How can a small protein recognize a surface where opposite charges lie close together? The site addressed here, on a bacterial 8-oxo-dGTP diphosphatase, combined a glutamate-rich helix, strands bearing aliphatic side chains, and loops with both acidic and basic residues. Charged groups give up favorable contacts with water when buried, so a binder had to offer suitable partners in return.

Target sequence: MKKKIDVVAAIIKKDDKYFCARRPLGKSAGGKWEFPGGKVDPGETREQALVREIEEEFESKIKVNDYIITTRQELEDRVLELHSYTCELISGDLVLKEHMDSKWLTRDELKSLDWATLDIEVIEKIVENNI

Starting sequence of the 63-residue minibinder: RVRSREVLDYFAERKARSASARRREKYRAFLEEHGGRPPDEALNEFLEAYLSRRDLEEFLAWP

The predicted pose of the binder on its target:
């Protein structure tokens, strides 16, 4: 059975829009869009990891609200599990420290972006359930 | 599995140049712990634990 790696994503909502961030270009398939987040570090809860990642990557503070879905990507010797939560922006301007671009999109606009594999089902869930 | 040293060095260099001061300091502390020259297994474990989501996905999917 393959080892599982826990990753978290913040679905930051404001004024009926969703904060979307674009991965920096890289050697492989950079430039895809994602909901921001990262790996849960040893000793952290999922909420702690989300708050930390948004502070580091965007110099901003969020409140973590509801769990949405866990999506999975099976790799050669690991399974990535992305645990997604709705979040509220408390303070900060979402300054891009690591990402190359960002957009605030309405629910109906979300499918217009080229999303990373793990985020595709998250988008589907948001649209289907009017999250 | 432990990636080749060439792959490990590639991702370690990206970690050293991260915009996040916390991530850069974690890498610096890790290197200090190993006298500047970590064994391949230790570096592989460090990278899996502390790479960003994008880099982690690339690292794990590397052929």
């Amino acid at each position: 059975m393959k080892k599982k790696i826990d990753v978290v994503a913040a679905i930051i909502k404001k004024d009926d829009k969703y904060f979307c961030a674009r991965r920096p270009l890289g050697k492989s398939a950079g430039g895809k869009w994602e909901f921001p987040g990262g790996k849960v570090d040893p000793g952290e809860t999922r909420e702690q990891a989300l708050v930390r990642e948004i502070e580091e990557e965007f110099e901003s503070k969020i409140k973590v609200n509801d769990y949405i879905i866990t999506t999975r990507q099976e790799l050669e010797d690991r399974v990535l599990e992305l645990h997604s939560y709705t979040c509220e922006l408390i303070s900060g301007d979402l300054v891009l420290k690591e990402h190359m671009d960002s957009k605030w999109l309405t629910r109906d606009e979300l499918k217009s972006l080229d999303w990373a594999t793990l985020d595709i089902e998250v988008i589907e869930k948001i649209v289907e359930n009017n999250i | 599995r432990v990636r080749s040293r060439e792959v490990l060095d590639y991702f370690a260099e990206r970690k050293a140049r991260s915009a996040s001061a916390r991530r850069r300091e974690k890498y610096r502390a890790f290197l200090e712990e190993h006298g500047g020259r970590p064994p391949d297994e230790a570096l592989n474990e460090f990278l899996e634990a502390y790479l960003s989501r994008r880099d982690l996905e690339e690292f794990l999917a590397w052929p």

All structures and changes in binding described here came from computation, not measurement. Each trial introduced one or more mutations into the best design so far.

## Trial 1: position 19

The mutation was A to S at position 19, in a binder loop. The alanine had rested against target K97 and made a backbone hydrogen bond to target E98. The predicted interaction with the target benefited, and the mutation was kept. Serine preserved the backbone bond and also hydrogen-bonded to target E98 through its side chain, its hydroxyl probably supplying a donor that the carboxylate could use.

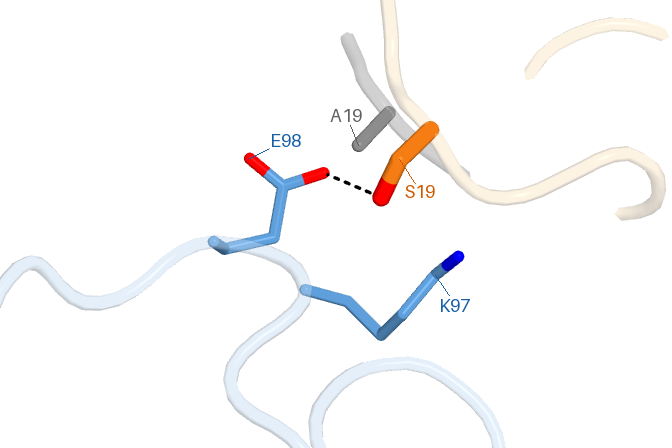
A to S at position 19, with the old side chain in gray, the new one in orange, and target K97 and E98 in blue. The close-ups each come from a single predicted structure, whose polar contacts are dashed; some don't hold up in repeat predictions, and the text doesn't count them.

## Trial 2: positions 50, 57 and 60

This trial combined Y to F at position 50, E to Y at position 57 and L to Q at position 60. Binder Y50, in helix 3, had touched target D41 and P42. In helix 4, binder E57 had paired with target R23 and touched L80, while binder L60 had lain against target I5, L75, R78 and L80. The mutations rendered the binder less potent in predicted binding and were discarded. No reliable bound arrangement emerged. Losing a hydroxyl, a charge or a nonpolar contact could each have mattered.

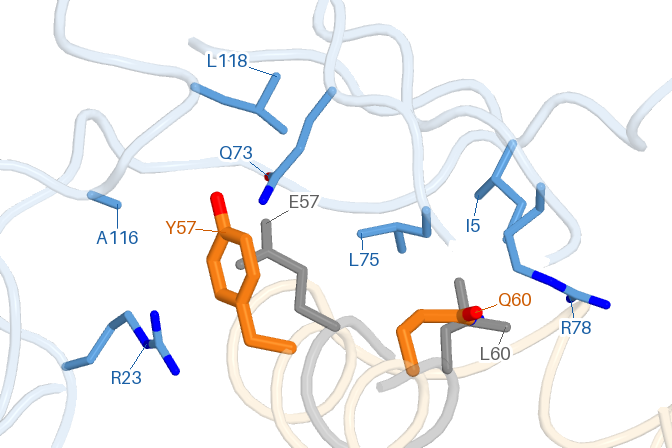
L to Q at position 60 and E to Y at position 57, with target I5, R23, L75 and R78.

## Trial 3: position 1

R to S at position 1 replaced a terminal arginine that had formed a salt bridge with target E76 and a backbone hydrogen bond to target D77. With serine in place, the binder was predicted to roughly match the best design so far, which stood. Serine only grazed target D77 and R78, suggesting that the terminal salt bridge had been worth little.

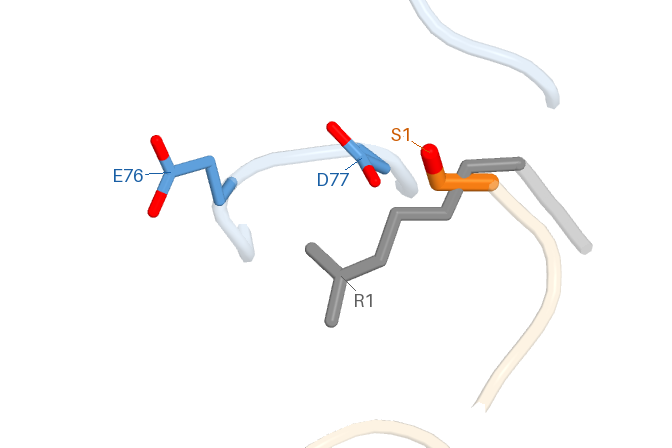
R to S at position 1, beside target E76 and D77.

## Trial 4: positions 39, 52 and 54

The mutations were P to S at position 39 and S to R at position 52, both in loops, and R to S at position 54, in helix 4. Binder P39 had made no lasting contact, S52 had brushed target E57, and binder R54 had leaned on target R23 and P24. The variant was predicted to be a better binder than the best design so far, and replaced it.

The new R52 formed a salt bridge with target E57 and lay against E98. Binder S54 still touched target R23, while binder S39 stayed off the interface. Placing an arginine near acidic groups and removing another from beside a like charge plausibly helped, although no mutation was tested alone.

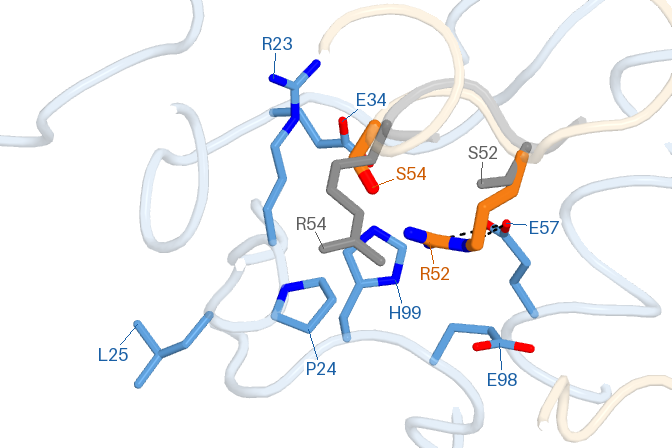
R to S at position 54 and S to R at position 52, with target R23, P24, E57 and E98.

## Trial 5: position 32

E to A at position 32 altered a helix 2 residue with no persistent target contact. Swapped into the best design so far, it did not appreciably alter predicted binding and was not retained. Alanine also stayed clear of the target, which probably explained the indifference.

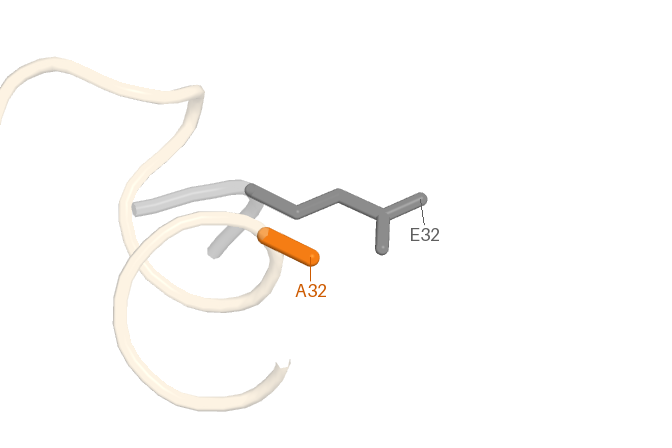
E to A at position 32, with no target residue near enough to be drawn.

## Trial 6: positions 22, 52 and 53

R to V at position 22 accompanied R to L at position 52 and R to W at position 53. Binder R22, in helix 2, had paired with target D41 and E56, and binder R52 with target E57. Binder R53, in helix 4, had bridged target E34 and D119, touched V7 and L82, and hydrogen-bonded to the target backbone at F35. The variant's modelled engagement faded sharply, and it was dropped. It could not be placed on the target with confidence, perhaps because the nonpolar replacements offered those carboxylates no countercharge.

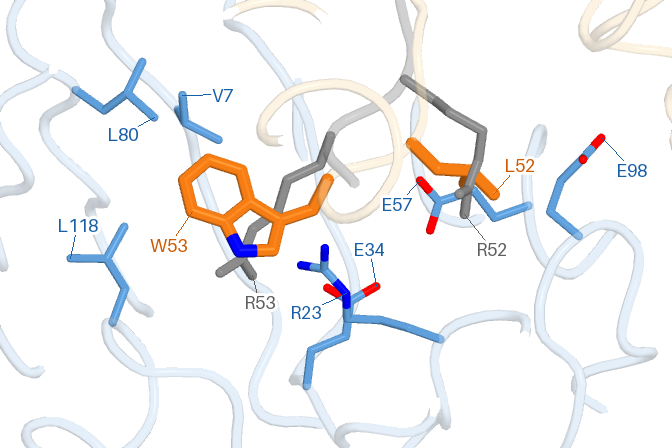
R to W at position 53 and R to L at position 52, with target V7, E34, E57 and E98.

## Trial 7: position 45

E to D at position 45 shortened a helix 3 side chain that had no regular partner on the target. The predicted interaction was essentially unaffected, and the mutation was left behind. Aspartate likewise found no partner, so its shorter reach presumably mattered little.

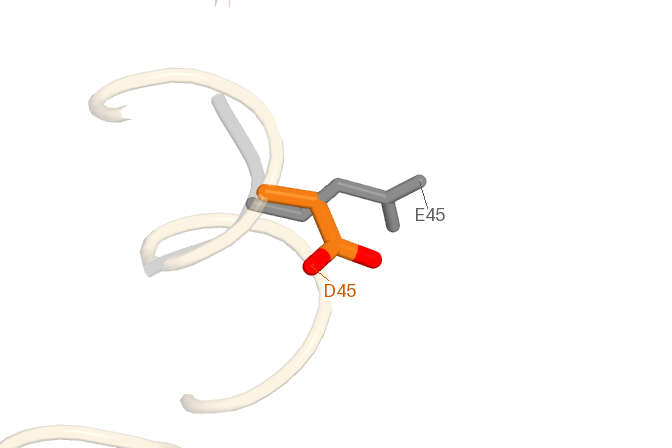
E to D at position 45, with no target residue within drawing distance.

## Trial 8: positions 23, 53 and 57

This trial joined R to K at position 23, R to Y at position 53 and E to N at position 57. Binder R23, in helix 2, had formed salt bridges with target E53, E56, E57 and E98. Binder R53 had paired with target E34 and D119, and binder E57 with target R23. The mutations rendered the binder far less potent in predicted binding and were rejected.

Lysine reached only target E56. Tyrosine lay against target V7, G38 and L118, and asparagine hydrogen-bonded to target R23 and Q73. Ion pairing had thinned at every mutated position, a likely collective cause.

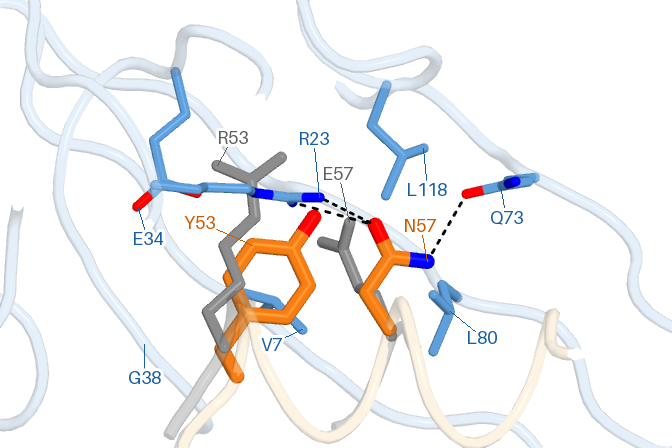
R to Y at position 53 and E to N at position 57, with target V7, R23, G38, Q73 and L118.

## Trial 9: position 22

R to Q at position 22 removed the charge that had paired with target D41 and E56, close beside target R52. With glutamine in place, the binder was predicted to fall far short of the best design so far, and arginine stayed. No dependable complex was obtained. The salt bridges apparently outweighed any repulsion from target R52, and a shorter, neutral amide could not replace them.

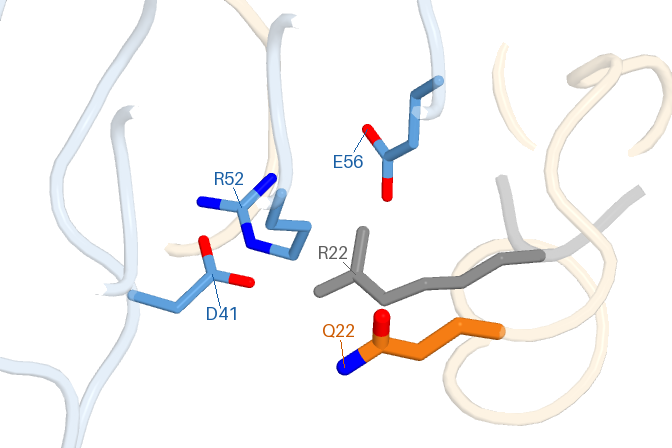
R to Q at position 22, with target D41, R52 and E56.

## Trial 10: position 53

R to Y at position 53 was now made alone, replacing the arginine that had lain against target V7 and L82 while pairing with E34 and D119. The variant was computed to be a far worse binder than the best design so far and was set aside. Its placement on the target was uncertain. An aromatic ring can supply nonpolar surface, but this pocket seemed to require positive charge too.

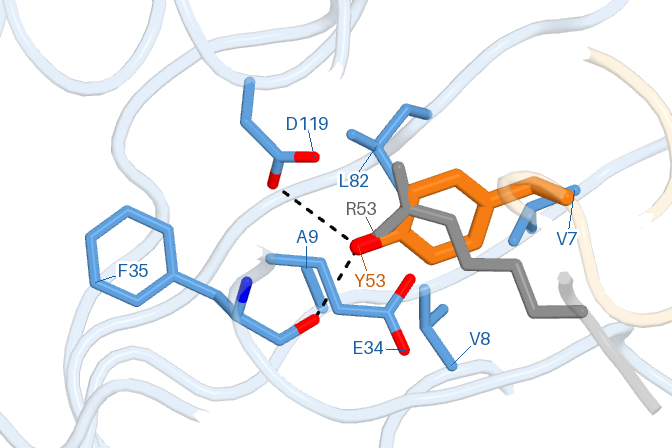
R to Y at position 53, with target V7, E34, F35, L82 and D119.

## Trial 11: position 48

E to D at position 48 shortened a helix 3 glutamate that had paired with target K3 and R78 and touched I5. Introduced into the best design so far, it impaired predicted binding and was not kept. Aspartate retained the salt bridges and gained a backbone hydrogen bond to target K39, but no longer touched target I5, and binder L56 lost contact with target K39. Maintaining the ion pairs with a shorter side chain may have disturbed nearby packing.

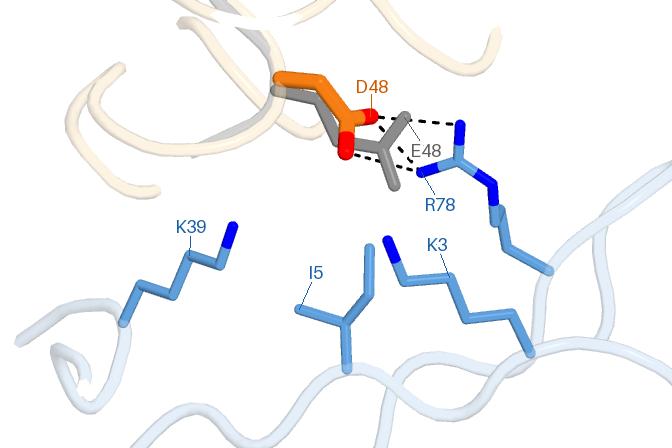
E to D at position 48, with target K3, I5, K39 and R78.

## Trial 12: positions 56 and 58

L to M at position 56 came with E to Q at position 58, both in helix 4. The leucine had touched target K39, and the glutamate had hydrogen-bonded to the backbone of target K27 and S28. The variant's predicted engagement weakened, and neither mutation was adopted. Methionine only skimmed target I5, V7 and L80, as glutamine did the target loop from G26 to S28. Either loosened contact could have been responsible.

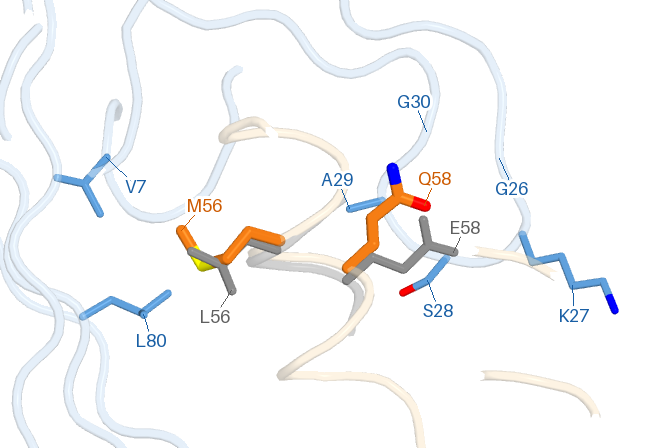
E to Q at position 58 and L to M at position 56, with target V7, K27, S28 and L80.

## Trial 13: position 1

R to K at position 1 revisited the arginine that had engaged target E76 and D77. The computed interaction was about the same, and the best design so far stood. Lysine reproduced the salt bridge and backbone hydrogen bond, consistent with a tolerant terminus.

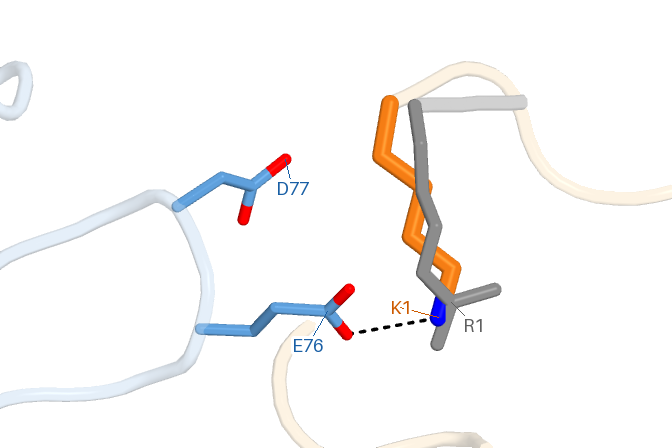
R to K at position 1, beside target E76 and D77.

## Trial 14: positions 48 and 53

E to T at position 48 was paired with R to Y at position 53. The glutamate had bridged target K3 and R78, and the arginine target E34 and D119. Together the mutations left the binder far less potent in modelled binding, and both were discarded. No convincing binding geometry was found. Tyrosine alone had caused a large predicted loss in trial 10, so the effect of threonine remained unknown.

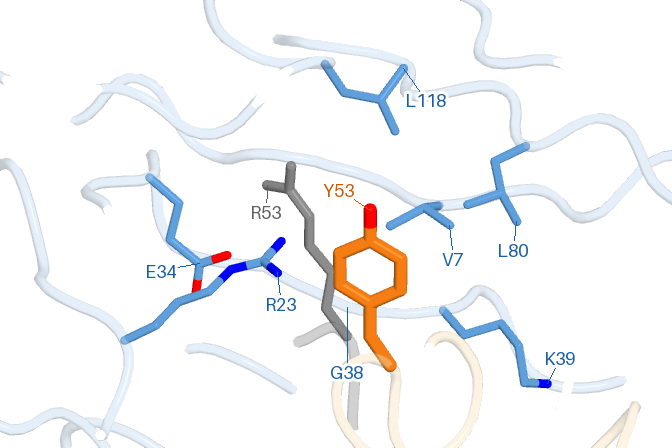
R to Y at position 53, with target V7, R23, E34 and L118.

## Trial 15: positions 1 and 15

R to S at position 1 returned alongside K to M at position 15, in helix 1. The arginine had contacted target E76 and D77, whereas the lysine had had no stable target partner. With both in place, the binder was predicted to outperform the best design so far by a wide margin, and both were carried forward.

Binder S1 kept only the backbone bond to target D77, and binder M15 made no lasting contact. Elsewhere, binder S20 gained a hydrogen bond to target E56, binder S19 and E48 settled against target E98 and R78 respectively, and binder S18 lost its hydrogen bond to target E98. These shifts did not readily explain so large a gain. Serine alone had been neutral in an earlier design, but methionine was never tested separately.

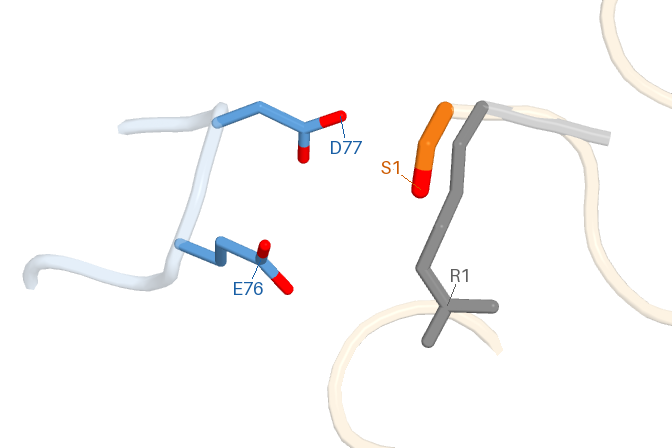
R to S at position 1, with target E76 and D77.

## Trial 16: positions 57 and 58

E to Q at position 57 and E to G at position 58 removed adjacent carboxylates, which had engaged target R23 and the backbone of target K27 and S28, respectively. The variant was predicted to bind far worse than the best design so far and was dropped. Glutamine hydrogen-bonded to target R23 and Q73, while glycine scarcely reached target S28. The lost ion pair, the released loop and glycine's poor helix propensity were all plausible causes.

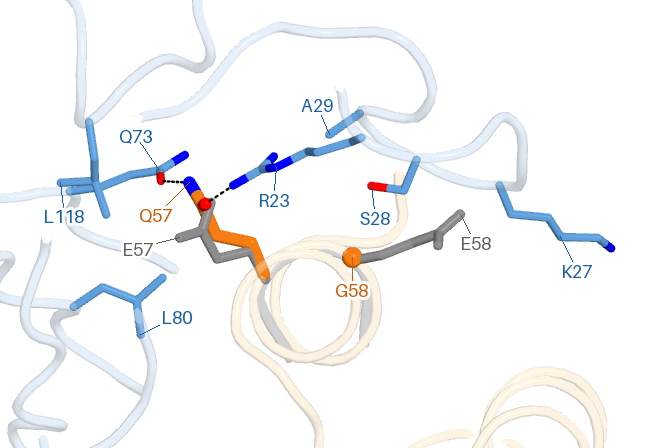
E to Q at position 57 and E to G at position 58, with target R23, K27, S28 and Q73.

## Trial 17: positions 14, 49 and 52

The mutations were R to L at position 14, in helix 1, A to Y at position 49, in helix 3, and R to L at position 52. Binder R14 had grazed target P24, binder A49 had brushed target K39 and D41, and binder R52 had paired with target E57 and E98. Swapped into the best design so far, the set severely impaired predicted binding and was rejected.

Binder L14 made no sustained contact, and binder Y49 touched target P42. Binder L52 lay against target E57 and E98, while binder R23 lost its salt bridge to target E57. Covering carboxylates with leucine was a likely cost, though not separated from the other mutations.

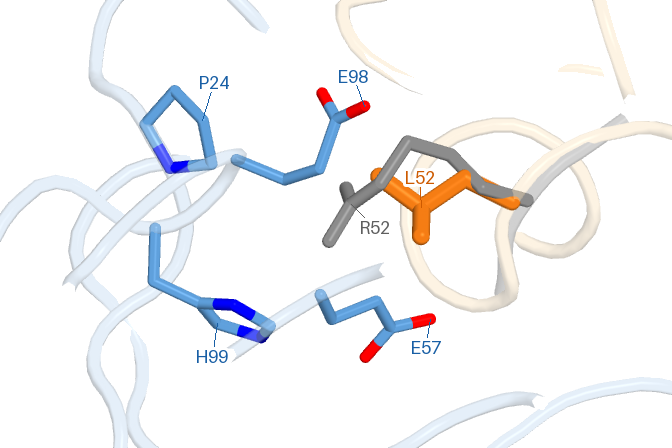
R to L at position 52, with target P24, E57, E98 and H99.

## The resulting design

The best design overall came from trial 15 and included the mutations of trials 1 and 4. Its interface was modelled with confidence, and its predicted binding far exceeded that of the starting design.

Final sequence: SVRSREVLDYFAERMARSSSARRREKYRAFLEEHGGRPSDEALNEFLEAYLRRSDLEEFLAWP

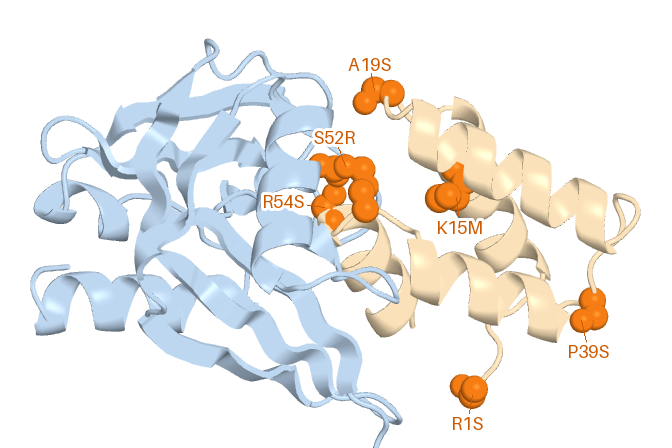
The final complex, with the target in pale blue, the binder in pale orange and side chains that differ from the start as orange spheres.

The predictions favored a binder that answered each charged patch with its opposite. The clearest cases were binder R22, facing target D41 and E56, and binder R53, reaching target E34 and D119 alongside nonpolar residues. Glutamate suited position 48, facing target K3 and R78, and serine at position 19 offered target E98 a hydrogen bond. Evidence from combined mutations, necessarily less certain, supported binder R23 and R52 against the acidic helix, binder E57 against target R23, binder E58 against the target's K27 loop, and leucines at binder positions 56 and 60. Binder positions 1, 32 and 45 tolerated the substitutions tried.

The predictions disfavored replacing these central charged residues with neutral ones, whether polar, aliphatic or aromatic, and shortening the glutamate at position 48. This target appeared to want complementary charges on side chains long enough to deliver them while preserving the surrounding packing.